Nanobody mutants against an archaeal SRP19

The target was the signal recognition particle 19 kDa protein from Archaea.

Target sequence: MSDKRVVIWPTYLDKRASRKEGRRVPRRLSVKSPKLDEIRKALEKLGFEPEIESDKAYPRRWWEGGGRITVQNVNSKGELLRAVAMKIKEMRSQ

Starting nanobody, numbered sequentially along the chain: QVQLVESGGGVVQPGRSLRLSCAASGSISSIEIMGWYRQAPGKQRELVASILVDFGVTNYADSVKGRFTISRDNSKNTMYLQMNSLKPEDTAVYYCYAEEGVSAFSPSPEPKTYWGQGTQVTVSS

A model of the two together, with the target as the first chain:
Amino acid sequence: MSDKRVVIWPTYLDKRASRKEGRRVPRRLSVKSPKLDEIRKALEKLGFEPEIESDKAYPRRWWEGGGRITVQNVNSKGELLRAVAMKIKEMRSQ
Amino acid sequence: QVQLVESGGGVVQPGRSLRLSCAASGSISSIEIMGWYRQAPGKQRELVASILVDFGVTNYADSVKGRFTISRDNSKNTMYLQMNSLKPEDTAVYYCYAEEGVSAFSPSPEPKTYWGQGTQVTVSS
Repeated sequence: MSDKRVVIWPTYLDKRASRKEGRRVPRRLSVKSPKLDEIRKALEKLGFEPEIESDKAYPRRWWEGGGRITVQNVNSKGELLRAVAMKIKEMRSQ
Repeated sequence: QVQLVESGGGVVQPGRSLRLSCAASGSISSIEIMGWYRQAPGKQRELVASILVDFGVTNYADSVKGRFTISRDNSKNTMYLQMNSLKPEDTAVYYCYAEEGVSAFSPSPEPKTYWGQGTQVTVSS
């Protein structure tokens, strides 16, 4: 039950993607072409234990491949995605 | 500089509840993560619960899920840990912690972490 992990696809955070293409974060908070490793690092900096699943592809963008990440279940997936997006922006502004 | 002061520890019987408080003061605007660790004698310090200050996202150790609730009162800069259905295995020193965010002005590989002095929780009949 509470051991269900949350799945995070890069398209969820991608400024280039429409909501129909899978974006789940407002465009102004999203990042352009988020990389799997960036998402992993952001989650680690936020105190989570992410796992990468490199062999998965997002159905509506299968040709891009690139894997996905799982992380501990949380009280709000939407707020987690926003936190990750903003952390990536902070990481990139270095 | 951030100072953290815990309170609310004590001795209780199994099945009872306690609420821990952590008051934060100082330069707290840069804090992104707050939470609780605990350490039982002879064991490693372990994460109990954390909360992302700006987003309200919580994370719990599996051993406390459903029994413990972390929360914050933004107006008082105080974090709480509500501990219900306490078990002898919950006996430990509980530490409040806070972690600064990594900003564009601080490219350090490790964020600054602050710890309280700890408060003892003992669950015993």

Nothing was measured, and all structures and effects described here came from computational prediction.

The first mutant, F55G+S106F, ranked far worse than the starting design, which remained the template. Phe55 in the binder's CDR2 had rested against target Arg82, Ala83 and Met86, while Ser106 in CDR3 had no lasting contact. The mutant could not be placed reliably. Glycine removes the whole side chain, so an uncovered helix surface was a plausible cause, though the swaps were not separated.

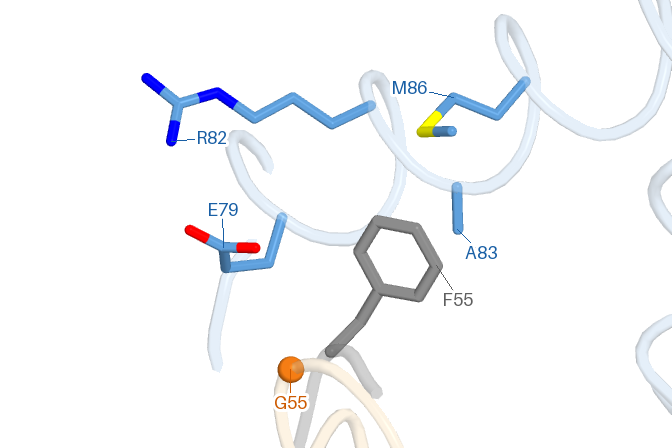
F55G overlaid on the template's pose near target Arg82, Ala83 and Met86, with the old side chain gray, the new one orange and target residues blue. Throughout, dashed lines are the polar contacts of just the one model drawn; some don't hold up in repeat predictions, and the text doesn't count them.

With F55K+T58Q, predicted binding was much weaker. Binder Thr58 had lain against target Asn75 and hydrogen bonded to it, including through the backbone. No dependable pose remained. Glutamine can hydrogen bond but has a longer reach than threonine, and lysine at 55 would bring a positive charge near target Arg82.

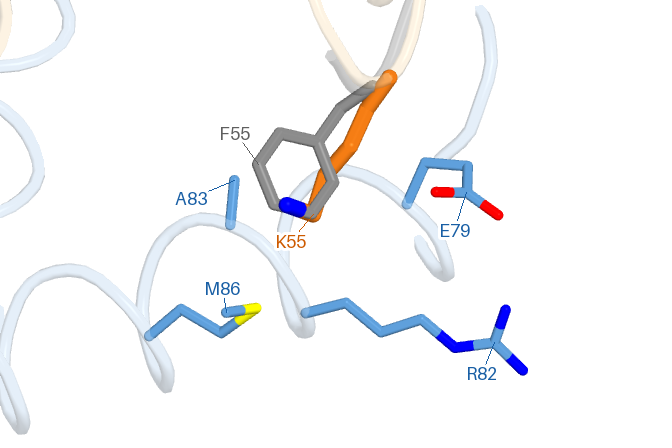
F55K overlaid on the template's pose beside target Glu79, Arg82, Ala83 and Met86.

V102E+A104R, both in CDR3, made the modelled interface deteriorate sharply. Binder Val102 had only grazed target Lys45, Lys87 and Glu90, and Ala104 had brushed target Gln94. The mutant's placement was uncertain, and such light contacts did not explain so large a loss.

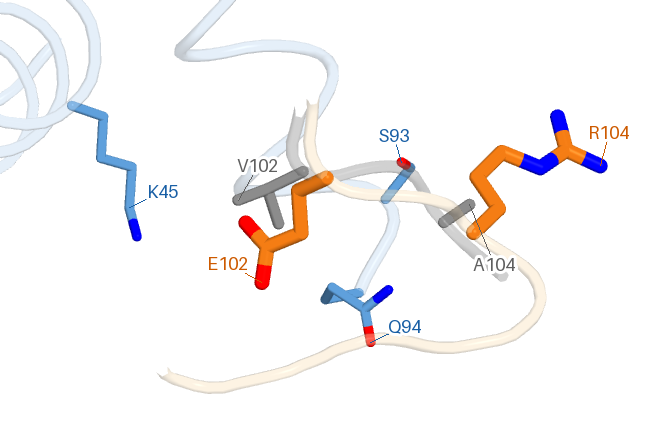
V102E+A104R overlaid on the template's pose near target Lys45, Ser93 and Gln94.

The CDR2 mutant V57H+T58V ranked far worse. Binder Val57 had nestled against target Val74, Glu79 and Leu80, a largely nonpolar spot that may not suit a bigger, polar histidine. Valine at 58 kept the shape of threonine but lacked its hydrogen-bonding hydroxyl. Without a credible pose, neither explanation could be checked.

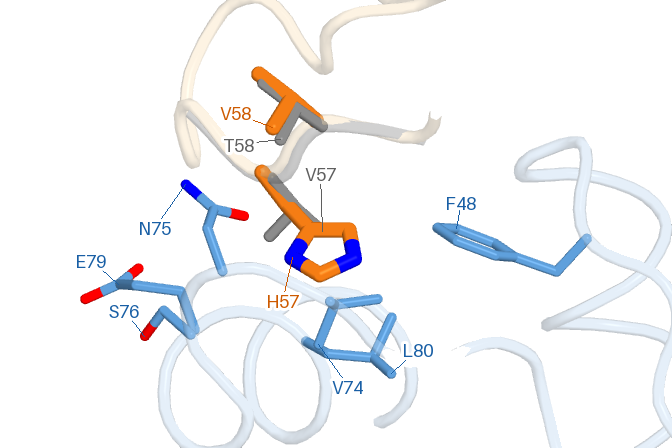
V57H+T58V overlaid on the template's pose among target Val74, Asn75, Glu79 and Leu80.

Predicted binding was also much weaker for L52Y+S106I, which found no settled position. Leu52 in CDR2 had made a hydrophobic contact with target Leu46, and tyrosine may have been too bulky there. The other swap added a nonpolar group at a binder position with no regular contact.

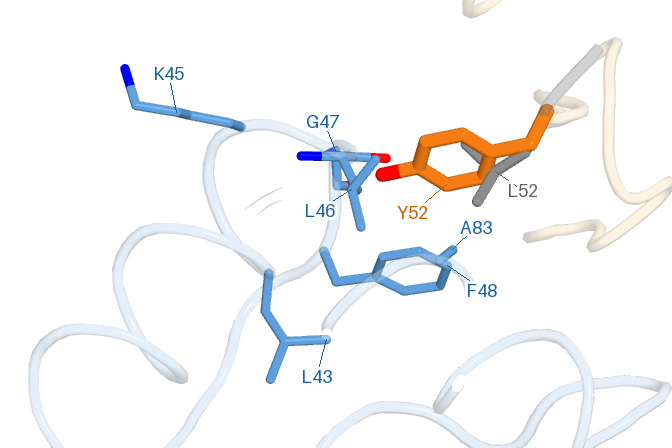
L52Y overlaid on the template's pose near target Leu46, Gly47, Phe48 and Ala83.

The modelled interface deteriorated badly with V57L+N59Y. Binder Asn59 had hydrogen bonded to the backbone of target Gly47 and leaned on target Phe48. Tyrosine lacks that short amide, and leucine at 57 needs more room than valine. Crowding along CDR2 could have been why no convincing pose emerged.

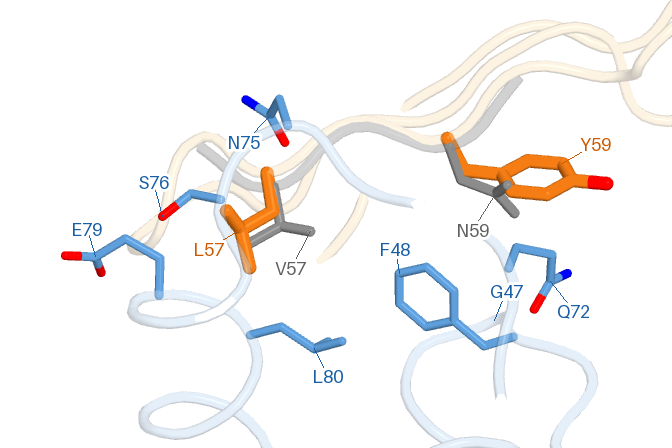
V57L+N59Y overlaid on the template's pose near target Gly47, Phe48, Glu79 and Leu80.

I28T+V102T ranked better and became the template. Position 28 in CDR1 had no persistent contact before or after. In CDR3, the glancing contacts of Val102 gave way to a hydrogen bond from Thr102 to target Gln94. Threonine offers a hydroxyl at about the size of valine, which seemed to suit these polar surroundings, although I28T may also have contributed.

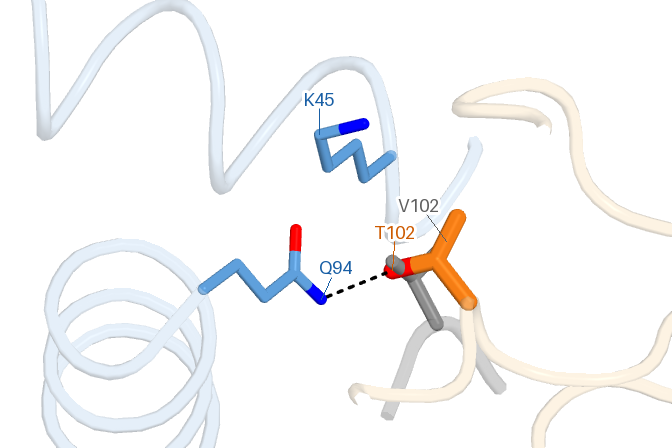
V102T with target Lys45 and Gln94.

For I33R+G56H, predicted binding was weaker, and the template was kept. Ile33 in CDR1 had sat against target Leu46, whereas Arg33 lay against target Gly47. Binder His56 preserved the backbone hydrogen bond that glycine had made to target Asn75. The lost hydrophobic pairing with Leu46 was the more visible explanation, but a cost from replacing a flexible glycine could not be excluded.

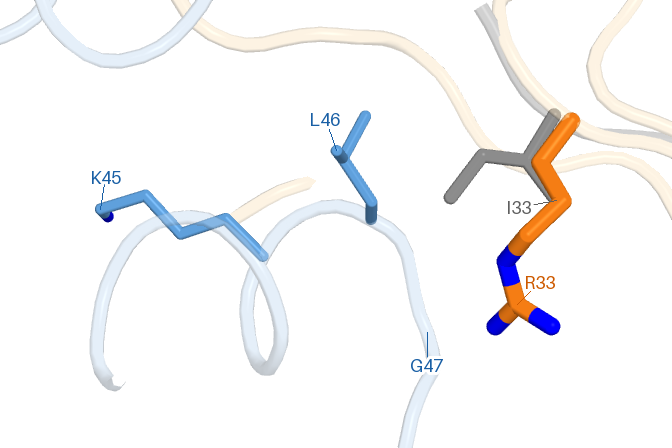
I33R beside target Lys45, Leu46 and Gly47.

E32D+I33V, in CDR1, ranked far worse and gave no trustworthy pose. Binder Glu32 had formed a salt bridge with target Lys87, despite lying near the like charge of target Glu90. Each swap shortened a side chain by one carbon while keeping its chemistry, suggesting that reach toward Lys87, Leu46 or both mattered.

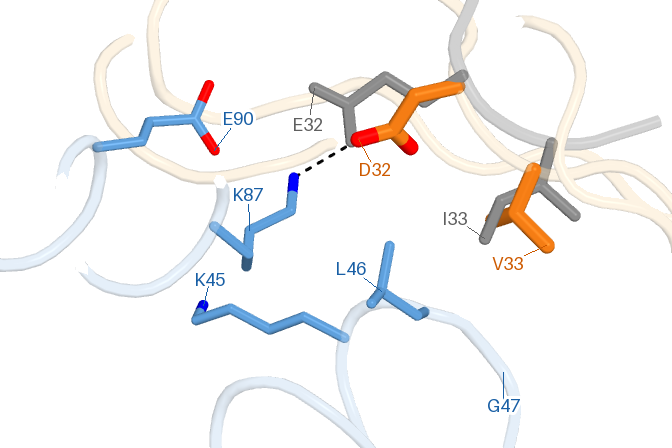
E32D+I33V near target Leu46, Lys87 and Glu90.

I33Y+G101S left predicted binding much weaker, with the binder's position unresolved. A broad aromatic ring may have fitted target Leu46 less well than the compact Ile33 had. Gly101 in CDR3 had no stable contact to lose, though serine could have changed how that loop bent.

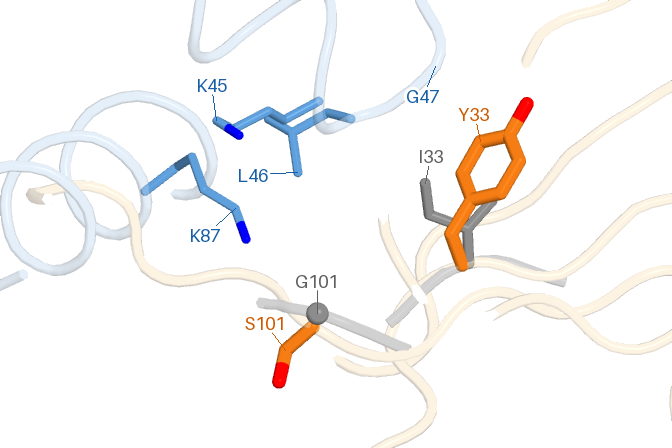
I33Y+G101S overlaid on the template's pose near target Lys45, Leu46, Gly47 and Lys87.

Under L52G+G101D the modelled interface deteriorated severely, and no reliable pose was found. Glycine at binder position 52 took away the side chain that had met target Leu46. Aspartate at the previously unengaged position 101 added a negative charge, whose share of the loss was unknown.

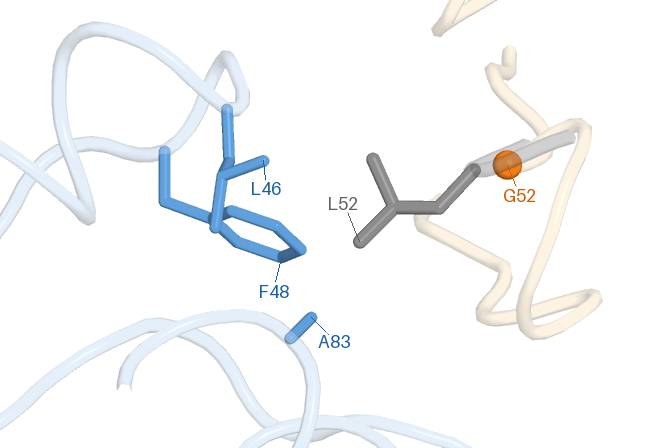
L52G overlaid on the template's pose near target Leu46, Phe48 and Ala83.

I33Q+L52F ranked far worse. Both binder residues that had covered target Leu46 were replaced, one by a polar amide and the other by a rigid ring. The pose became uncertain, consistent with a preference for branched aliphatic partners around that leucine.

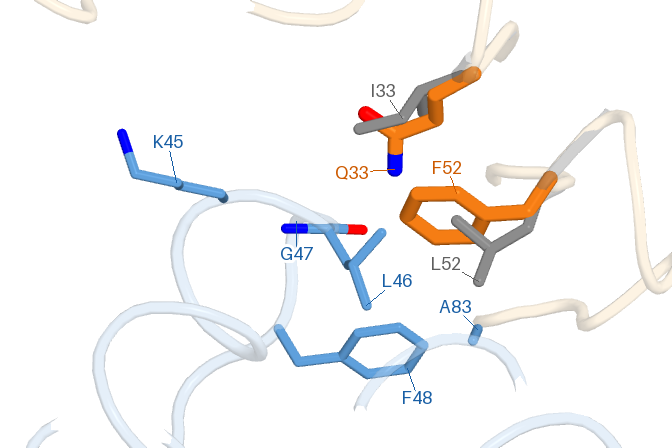
I33Q+L52F overlaid on the template's pose around target Leu46, Gly47 and Phe48.

Much weaker binding was predicted for E32R+F55W, again without a dependable pose. Arginine reversed the binder charge that had paired with target Lys87. Tryptophan kept position 55 aromatic but may have been too large for the spot beside target Arg82, Ala83 and Met86.

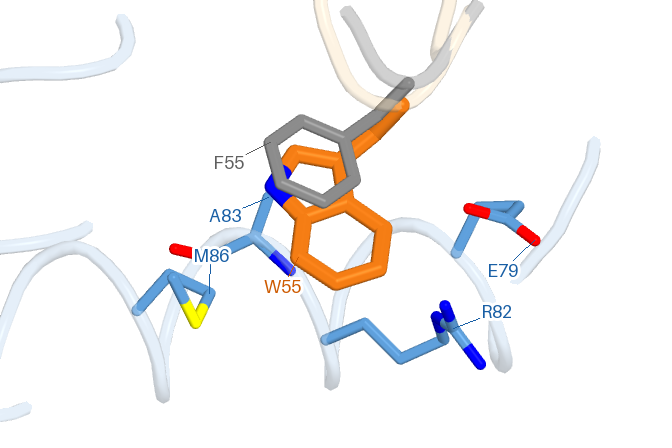
F55W overlaid on the template's pose beside target Arg82, Ala83 and Met86.

The modelled interface deteriorated greatly with I33T+F55Y. Threonine offered target Leu46 less nonpolar surface than isoleucine, and tyrosine added a hydroxyl to the ring facing target Ala83 and Met86. Extra polarity at either hydrophobic contact might have accounted for the doubtful placement.

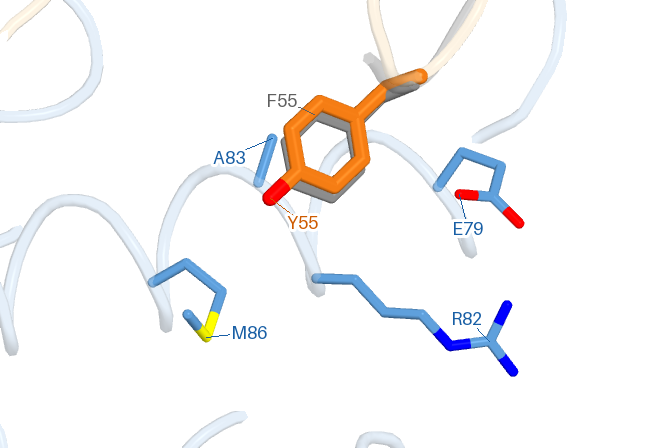
F55Y with target Glu79, Arg82, Ala83 and Met86.

T102E+K112N ranked far worse and could not be positioned with confidence. It replaced the binder threonine that had bonded to target Gln94, along with a CDR3 lysine that made no consistent contact. Both swaps made the loop more negative, but the contacts did not reveal which was responsible.

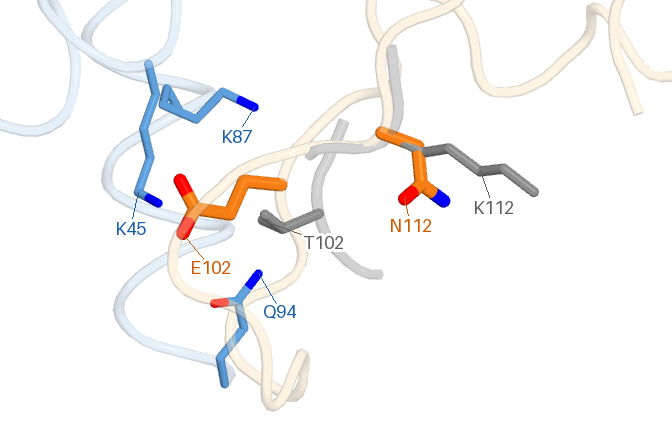
T102E+K112N overlaid on the template's pose near target Lys45, Lys87 and Gln94.

With F55L+N59T, predicted binding was far weaker and the pose was lost. Leucine kept binder position 55 hydrophobic but lacked the flat face that had covered the target helix. Threonine at 59 branches closer to the backbone than asparagine and may have sat poorly against target Phe48.

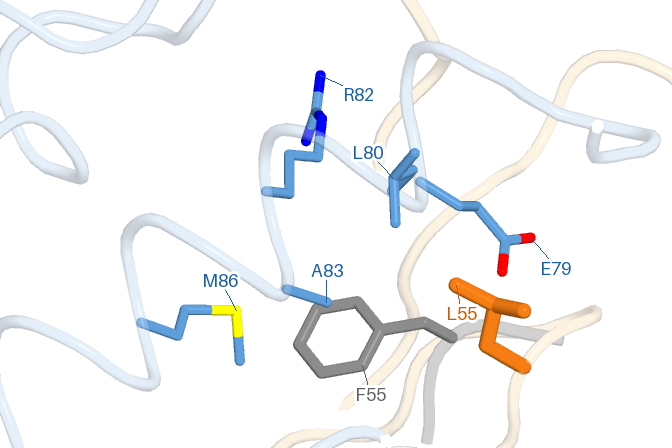
F55L beside target Glu79, Arg82, Ala83 and Met86.

G101R+T102E improved the modelled interface and was adopted as the template. Where glycine had made no lasting contact, binder Arg101 lay along target Glu90 and formed a salt bridge with it. Binder Glu102 traded threonine's hydrogen bond to Gln94 for a salt bridge with target Lys45. Glutamate at 102 had appeared in two mutants that fared badly, so its value apparently depended on the accompanying swap. Here, neighbouring opposite charges each found a complementary partner.

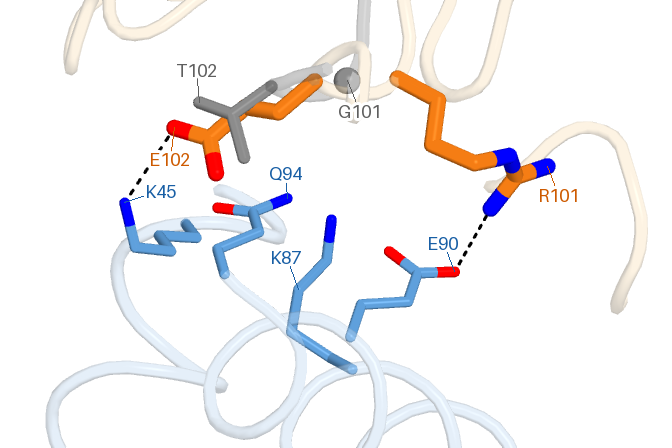
G101R+T102E with target Lys45, Lys87, Glu90 and Gln94.

I33V+V57Y ranked far worse than this template and yielded no credible pose. Valine again shortened the binder's reach toward target Leu46, while tyrosine put a large ring where Val57 had fitted against target Val74, Glu79 and Leu80. Either a gap or a clash could have been to blame.

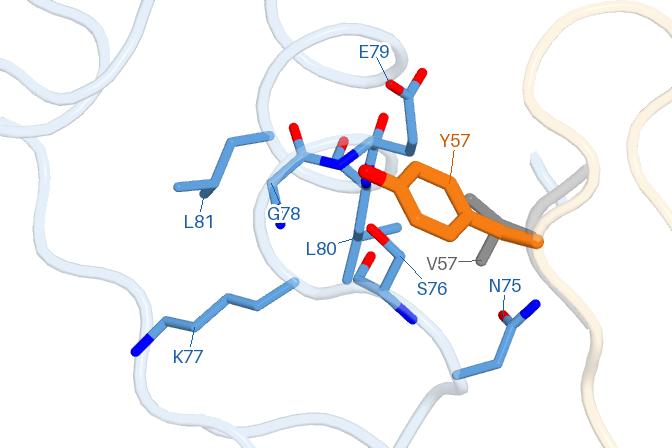
V57Y overlaid on the template's pose near target Asn75, Ser76, Glu79 and Leu80.

Predicted binding was stronger with E99Q+P107R, and both CDR3 swaps were kept. Binder Gln99 only skimmed target Lys45, as glutamate had, and position 107 had no steady contact as proline or arginine. Binder Glu102, however, now rested against Lys45 as well as pairing with its charge. The swaps may have let the loop settle differently, but their own contacts did not explain the gain.

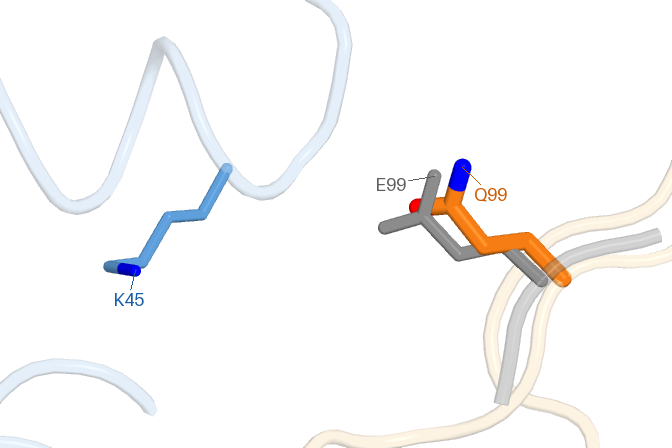
E99Q next to target Lys45.

That mutant was the best overall and ranked far better than the start, with a confidently predicted interface. It carried I28T+E99Q+G101R+V102E+P107R.

Final sequence: QVQLVESGGGVVQPGRSLRLSCAASGSTSSIEIMGWYRQAPGKQRELVASILVDFGVTNYADSVKGRFTISRDNSKNTMYLQMNSLKPEDTAVYYCYAQERESAFSRSPEPKTYWGQGTQVTVSS

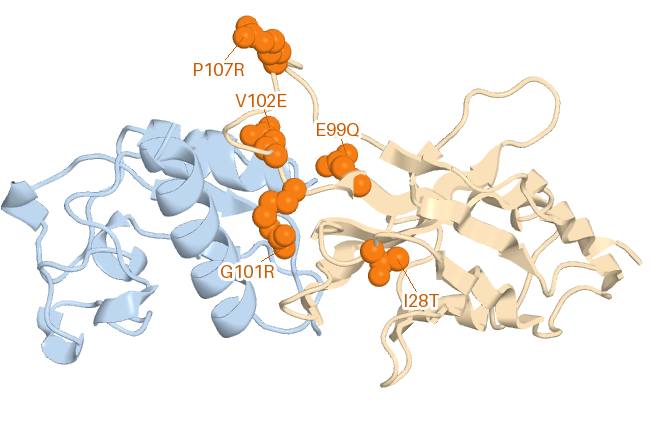
The final complex, with the target pale blue, the binder pale orange and side chains that differ from the start as orange spheres.

Against this target, the predictions favored a closely fitted core from CDR1 and CDR2. On the binder, that meant branched aliphatic Ile33 and Leu52 on target Leu46, a phenyl ring at 55 over target Arg82, Ala83 and Met86, and a small Val57 against target Val74, Glu79 and Leu80. Binder Gly56 and Thr58 supplied hydrogen bonds to target Asn75, the amide of Asn59 met target Gly47 and Phe48, and Glu32 provided an acid long enough to reach target Lys87. Every mutant that altered this core ranked worse, even with conservative swaps, although the swaps always came in pairs and individual blame remained uncertain.

The predicted gains all involved CDR3, where the favored arrangement was a long basic side chain at 101 for target Glu90 together with an acidic one at 102 for target Lys45, later joined by Gln99 and Arg107. The predictions argued against changing size or polarity in the core, reversing the charge at 32, and assuming that glutamate at 102 would help regardless of the rest of the loop.